# Reshaping a nanobody against a HicB family antitoxin

The target is a HicB family antitoxin from a type II toxin-antitoxin system of Rhizorhabdus.

Target sequence: MGIYLKGLELYPARVHCEGGLYQADFIDIPHCRAYGTSAIEAEFAAAEALQQHAQMLGRYGRHLPLPSIPAREHRLPDSYVAFIPAPAV

Starting nanobody, numbered sequentially along the chain: QVQLVESGGALVQPGGSLRLSCAASGFTGPPYTIRWYRQAPGKEREWVAGMLVVIGSTSYEDSVKGRFTISRDDARNTVYLQMNSLKPEDTAVYYCNVFSGQYYWGQGTQVTVSS

Predicted complex (target, then binder):
């Protein structure tokens, strides 16, 4: 059972900064990542990347994996977890 | 053919207010994200505000928080940026950006804040 907002599942993405560039990596979706010049821009880019990934899967009759419920403490320094809503169906 | 057309840019005095509009046409469904960017002469384009449409969440670049508000009117297919307490450093061409399956850009509208 995942975390929901307005009936949408939320996908956790770890956001971190390396060399002035923010990167968001989806915990449950290998190779789905996004970038931004700020943490918030990386989160928006992650939402867009998630939609693109879902659209790609849909072309082949597949769906996003179920999101995990990560431990609230993600103990990597200089990072945090953002919760990105699944695209509306 | 999809189009985004910004309008509402003007010359205003510091402390003034302006509302930018971005009229969208040709889309077959609601946008997924909406963003405003700005670009001052000689500078790189920078993100200003964004909306994740499905849940209505909004976010703002630190220098505009509390002064700018992004919104949209679904019935008119129009996105707005309300800009209050304008400062000379807000002077830029403002661009509307929409993601709906792919990215779309408007042509920009000039905002000039000068005493």

All structures and binding outcomes here are computed, and none has been checked by experiment.

## 1. Leu52, Ser57, Phe99 and Tyr103

Changing the binder's Leu52 to Phe, Ser57 to Val, Phe99 to Arg and Tyr103 to Phe gives a far poorer predicted binder. In the starting design, our baseline, Leu52 in CDR2 rests against target Phe44, Ala47 and Pro85. In CDR3, Phe99 lies on target Glu48, Gln51 and Gln52, while Tyr103 hydrogen-bonds to Glu48, which Phe cannot do. The variant has no reliable pose, so the cause stays open.

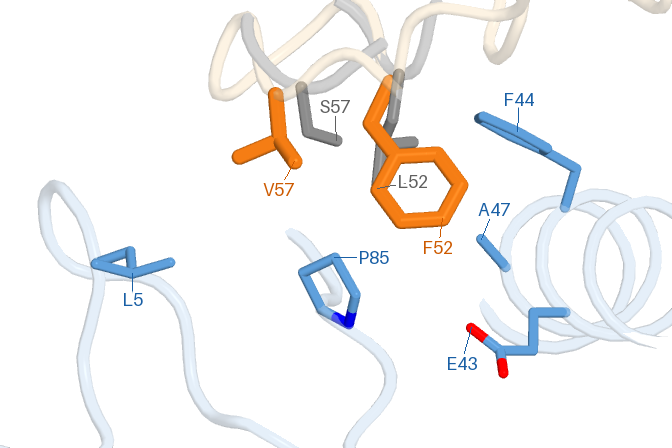
Leu52 to Phe and Ser57 to Val near target Phe44, Ala47 and Pro85, with old side chains gray, new ones orange and target residues blue. The close-ups each come from a single predicted structure, whose polar contacts are dashed; the discussion ignores those that don't recur across predictions.

## 2. Leu52, Ile55, Gly101 and Tyr103

With Leu52 to Val, Ile55 to Leu, Gly101 to Tyr and Tyr103 to Trp, the predicted effect is strongly negative. Baseline Ile55 touches target Leu5 and Pro85, and its backbone hydrogen-bonds to Lys6. Reshaping CDR2 while adding bulk to CDR3 may spoil the fit, though the model cannot place this variant with confidence.

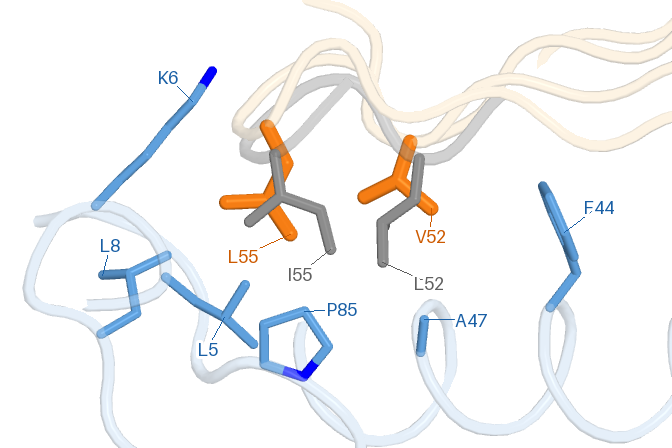
Ile55 to Leu and Leu52 to Val beside target Leu5, Phe44 and Pro85.

## 3. Tyr32, Thr33, Arg35 and Ser57

Tyr32 to Phe, Thr33 to Asn, Arg35 to Asn and Ser57 to Gly are together predicted to destabilize the complex greatly. In the baseline's CDR1, Tyr32 hydrogen-bonds to the backbone of target Pro85, Thr33 hydrogen-bonds to Glu48, and Arg35 forms a salt bridge with that same glutamate. No dependable pose emerges, but removing a positive charge opposite an acid is plausibly costly.

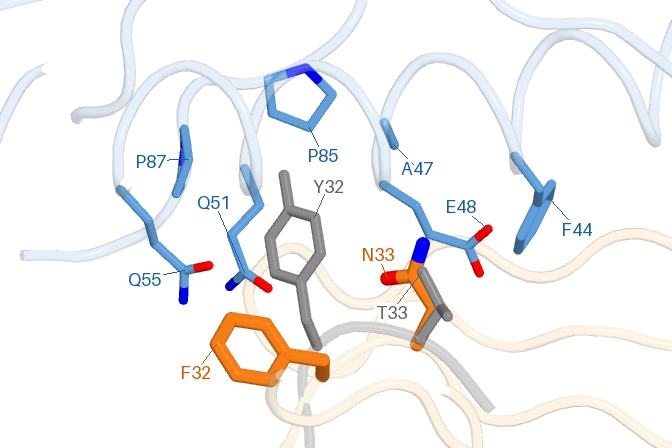
Tyr32 to Phe and Thr33 to Asn, overlaid on the baseline pose near target Glu48, Gln51 and Pro85.

## 4. Thr33, Met51 and Leu52

The variant with Thr33 to His, Met51 to Phe and Leu52 to Met is inferior by the score. Its placement is uncertain. Rings replace both the small hydrogen-bonding partner of target Glu48 and a methionine that only grazes Phe44, so crowding is one possibility.

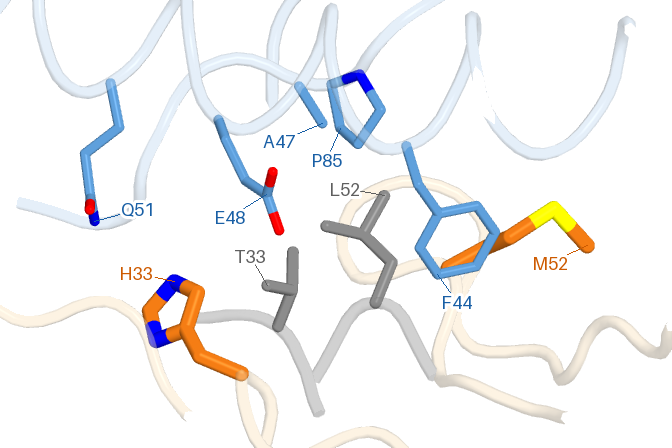
Thr33 to His and Leu52 to Met, overlaid on the baseline pose near target Phe44 and Glu48.

## 5. Ser59

Ser59 to Asn alone makes a poorer predicted binder. This CDR2 serine sits against target Phe44. A larger polar amide may suit that spot badly, although there is no trustworthy pose to confirm it.

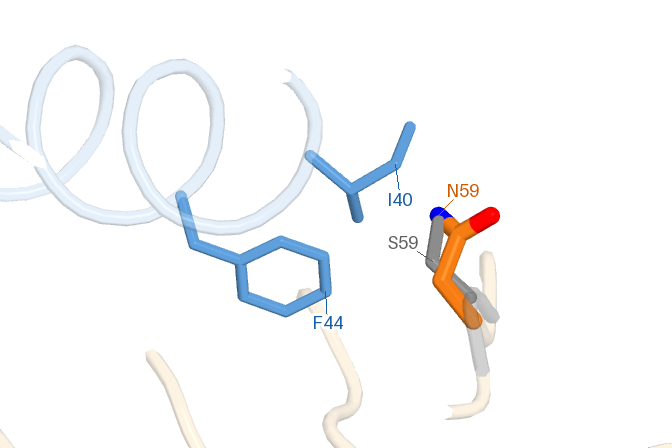
Ser59 to Asn beside target Ile40 and Phe44.

## 6. Tyr32, Leu52 and Gly101

Tyr32 to Val, Leu52 to Ile and Gly101 to Leu yield a far better predicted binder, which becomes the baseline.

Where Gly101 only brushed target Gln51 and Gln55, Leu101 packs against both, and its backbone hydrogen-bonds to Gln51 and Gln52. Val32 gives up the tyrosine's contacts with target Pro85 and Pro87, keeps Ala47 and Gln51, and adds Glu48. Ile52 holds Phe44 and Pro85 but lets go of Ala47.

Unchanged binder residues find new partners too. Arg35 gains a salt bridge to target Glu41 and packs on Phe44, and Pro30 meets Ala88. Ser59 leaves Phe44 and now rests on Ile40, while Phe99 loses Gln51. A smaller residue at 32 may let the binder settle against the target helix, but the three changes share the credit.

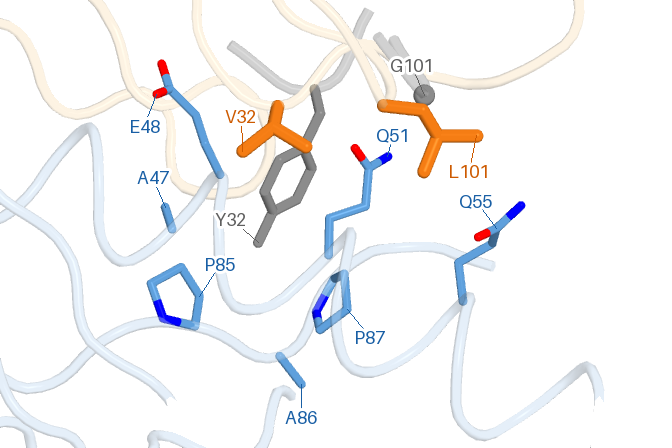
Tyr32 to Val and Gly101 to Leu against target Ala47, Glu48, Gln51 and Gln55.

## 7. Val54, Ser59, Phe99 and Ser100

The predicted effect of Val54 to Ile, Ser59 to Leu, Phe99 to Met and Ser100 to Lys is sharply negative. Baseline Val54 touches target Leu8 and Pro85, and Phe99 covers Glu48 and Gln52. Extra bulk in CDR2 or the missing ring could be responsible, but the binder's position is unresolved.

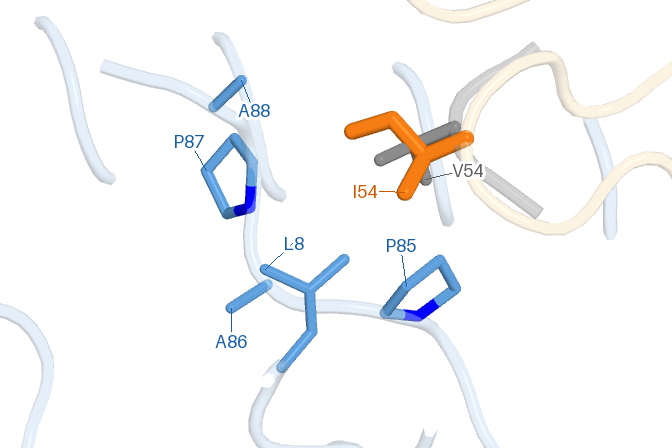
Val54 to Ile near target Leu8 and Pro85.

## 8. Pro30, Thr33, Arg35 and Ser100

Combining Pro30 to Ile, Thr33 to Ile, Arg35 to Thr and Ser100 to Leu is far inferior by the score, with no credible pose. Ile33 lacks the hydroxyl that bonded to target Glu48, and Thr35 lacks the charge that paired with Glu41 and Glu48. Those acids are probably left short of partners.

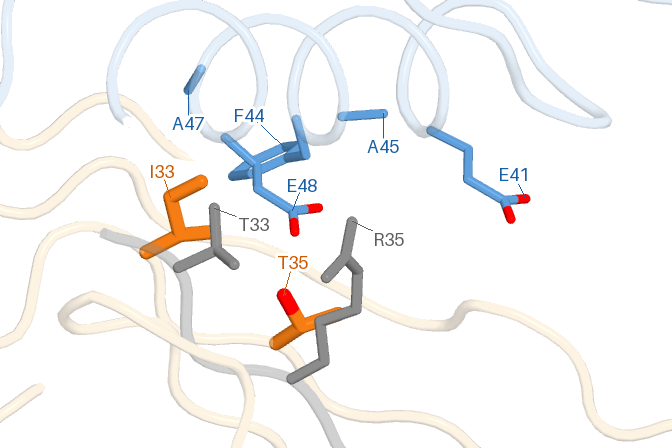
Thr33 to Ile and Arg35 to Thr facing target Glu41, Phe44 and Glu48.

## 9. Pro30, Arg35, Ser59 and Ser100

Pro30 to Ser, Arg35 to Ile, Ser59 to Met and Ser100 to Asp make a much poorer predicted binder. Arg35's salt bridges cannot survive, and Asp100 adds negative charge to a binder facing target glutamates. Electrostatics is a reasonable guess, given no settled structure.

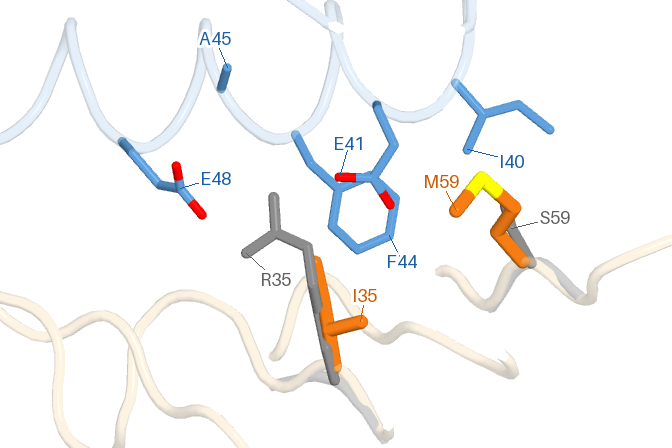
Arg35 to Ile and Ser59 to Met, overlaid on the baseline pose near target Ile40, Glu41 and Glu48.

## 10. Pro30, Thr33, Met51 and Ile55

Together, Pro30 to Trp, Thr33 to Tyr, Met51 to Val and Ile55 to Val are predicted to destabilize the complex severely. Thr33 fits against target Phe44 and Glu48, where tyrosine may be too large, and Val55 offers less surface to Leu5 and Pro85. The pose is too doubtful to test either idea.

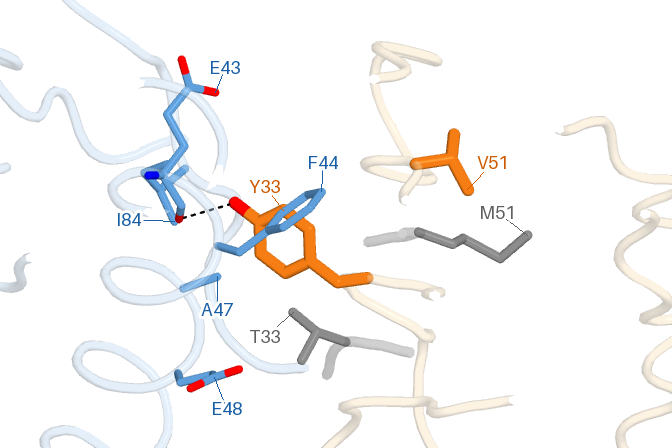
Thr33 to Tyr and Met51 to Val near target Phe44, Ala47 and Glu48.

## 11. Ser59, Phe99 and Leu101

Ser59 to Thr, Phe99 to Leu and Leu101 to Ile look conservative, yet the predicted effect is heavily negative. Branching next to the backbone at 101 might disturb its hydrogen bonds to target Gln51 and Gln52. With no firm placement, the other changes remain equally suspect.

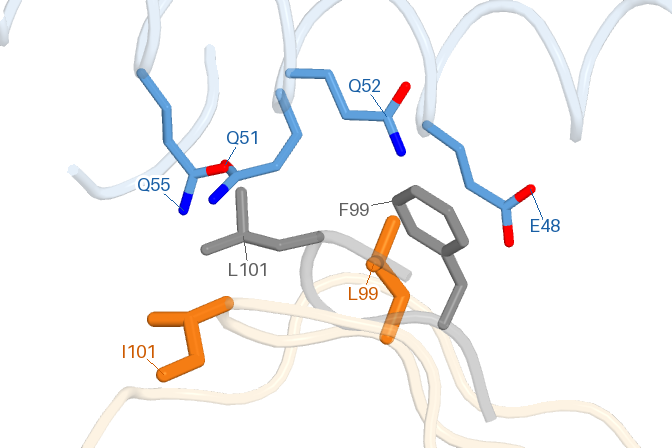
Leu101 to Ile and Phe99 to Leu along target Glu48, Gln51, Gln52 and Gln55.

## 12. Arg35, Ser59, Phe99 and Tyr103

Arg35 to Leu, Ser59 to Glu, Phe99 to Tyr and Tyr103 to Phe leave the design far inferior by the score. The binder sheds the charge and hydroxyl that engaged target Glu48, and gains an acid near Ile40, next to Glu41. That chemistry looks unfavorable, though again no pose can be trusted.

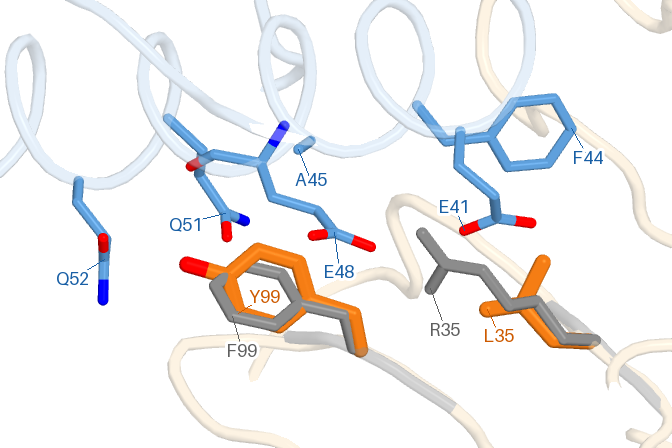
Phe99 to Tyr and Arg35 to Leu, overlaid on the baseline pose near target Glu41, Glu48 and Gln52.

## 13. Phe99

On its own, Phe99 to Trp gives a poorer predicted binder. Tryptophan keeps the packing on target Glu48 and Gln52 and adds a hydrogen bond to Gln51. However, binder Val32 loses Glu48, and Leu101 loses its backbone bond to Gln52. The larger ring seems to gain its bond at its neighbors' expense.

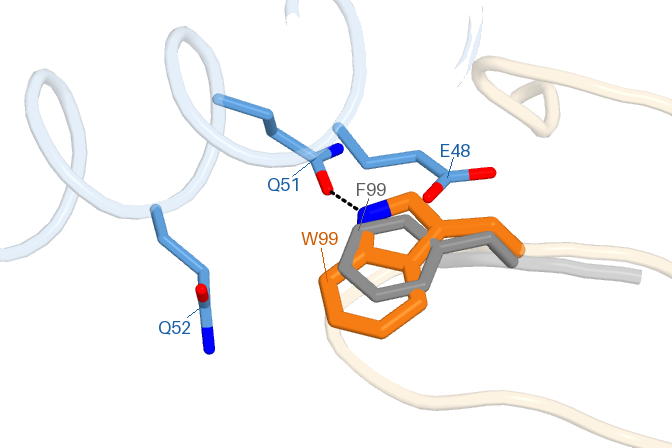
Phe99 to Trp against target Glu48, Gln51 and Gln52.

## 14. Gly29

Gly29 to Ser is predicted to stabilize the complex and is carried forward. The CDR1 glycine had no lasting target contact, and serine only skims Gln51 and Gln55, while framework Trp47 loses its contact with target Glu41. These contacts do not explain the gain; serine may make the loop less flexible.

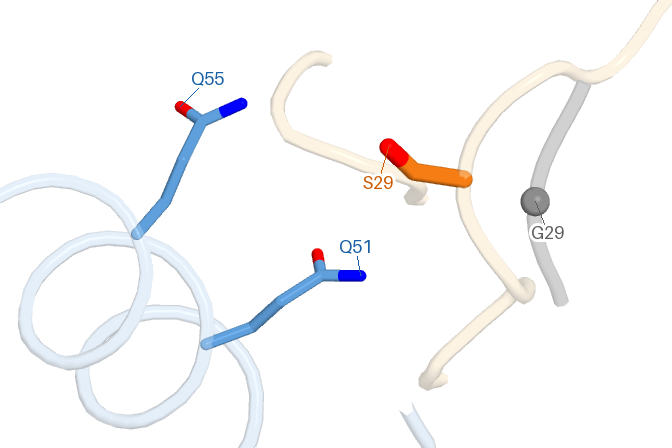
Gly29 to Ser near target Gln51 and Gln55.

## 15. Val32

Val32 to Thr leaves predicted binding about the same, so valine stays. The similarly shaped threonine still packs on target Ala47 and Glu48, but trades packing on Gln51 for a hydrogen bond. Size appears to matter more than polarity here.

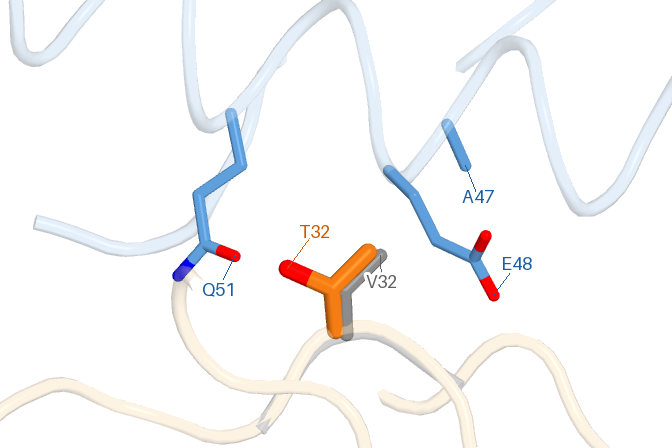
Val32 to Thr beside target Ala47, Glu48 and Gln51.

## 16. Pro31, Val54, Gly56 and Ser100

Pro31 to Leu, Val54 to Ala, Gly56 to Asp and Ser100 to Asn are jointly superior by the score, and all are kept. Asp56 forms a salt bridge with target Lys6 where glycine had no steady partner, and Asn100 turns a glancing contact with Gln51 into a hydrogen bond. Ala54 keeps Pro85 but loses Leu8, and a hydrogen bond from binder Pro30's backbone to Gln51 disappears. Position 31 stays clear of the target. The new polar pairings probably outweigh the losses, though neither is tested alone.

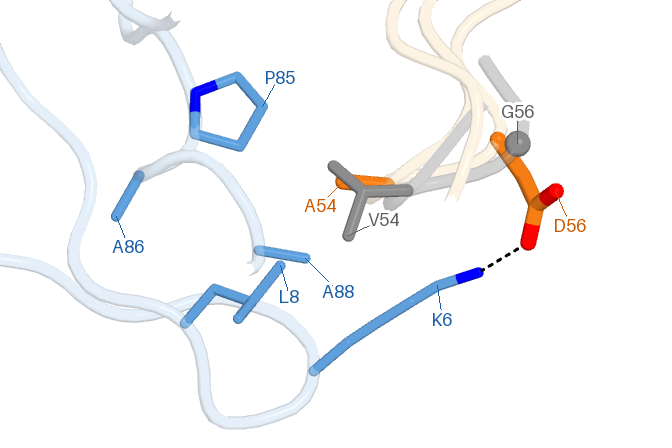
Val54 to Ala and Gly56 to Asp near target Lys6, Leu8 and Pro85.

## What the predictions favor

Variant 16 is the best overall, a far better predicted binder than the start, with a confidently modelled interface. It combines the changes from variants 6, 14 and 16.

Final sequence: QVQLVESGGALVQPGGSLRLSCAASGFTSPLVTIRWYRQAPGKEREWVAGMIVAIDSTSYEDSVKGRFTISRDDARNTVYLQMNSLKPEDTAVYYCNVFNLQYYWGQGTQVTVSS

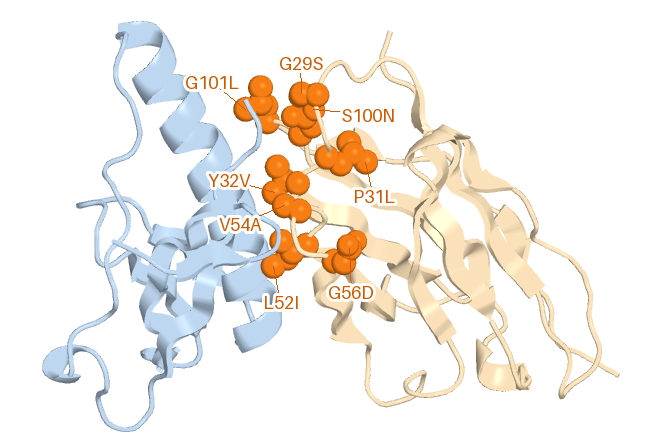
The final complex, with the target pale blue, the binder pale orange and side chains that differ from the start as orange spheres.

The predictions favor polar partners for the target's acidic helix: binder Arg35 bridging Glu41 and Glu48, with the hydroxyls of Thr33 and Tyr103 also on Glu48. Every variant replacing one of these fares worse, though always alongside other changes.

Further along that helix, toward target Gln51, Gln52 and Gln55, they favor compact Val or Thr at binder position 32, Phe at 99, Asn at 100 and Leu at 101. In CDR2, Ile52, Ala54 and Ile55 cover a hydrophobic patch formed by target Leu5, Phe44 and Pro85, and Asp56 answers Lys6. Ser29 is preferred over glycine despite little contact.

The clearest things to avoid are Asn at 59 and Trp at 99, each predicted to weaken binding alone. More tentatively, keep position 59 small, avoid bulk at 33, and preserve the positive charge at 35.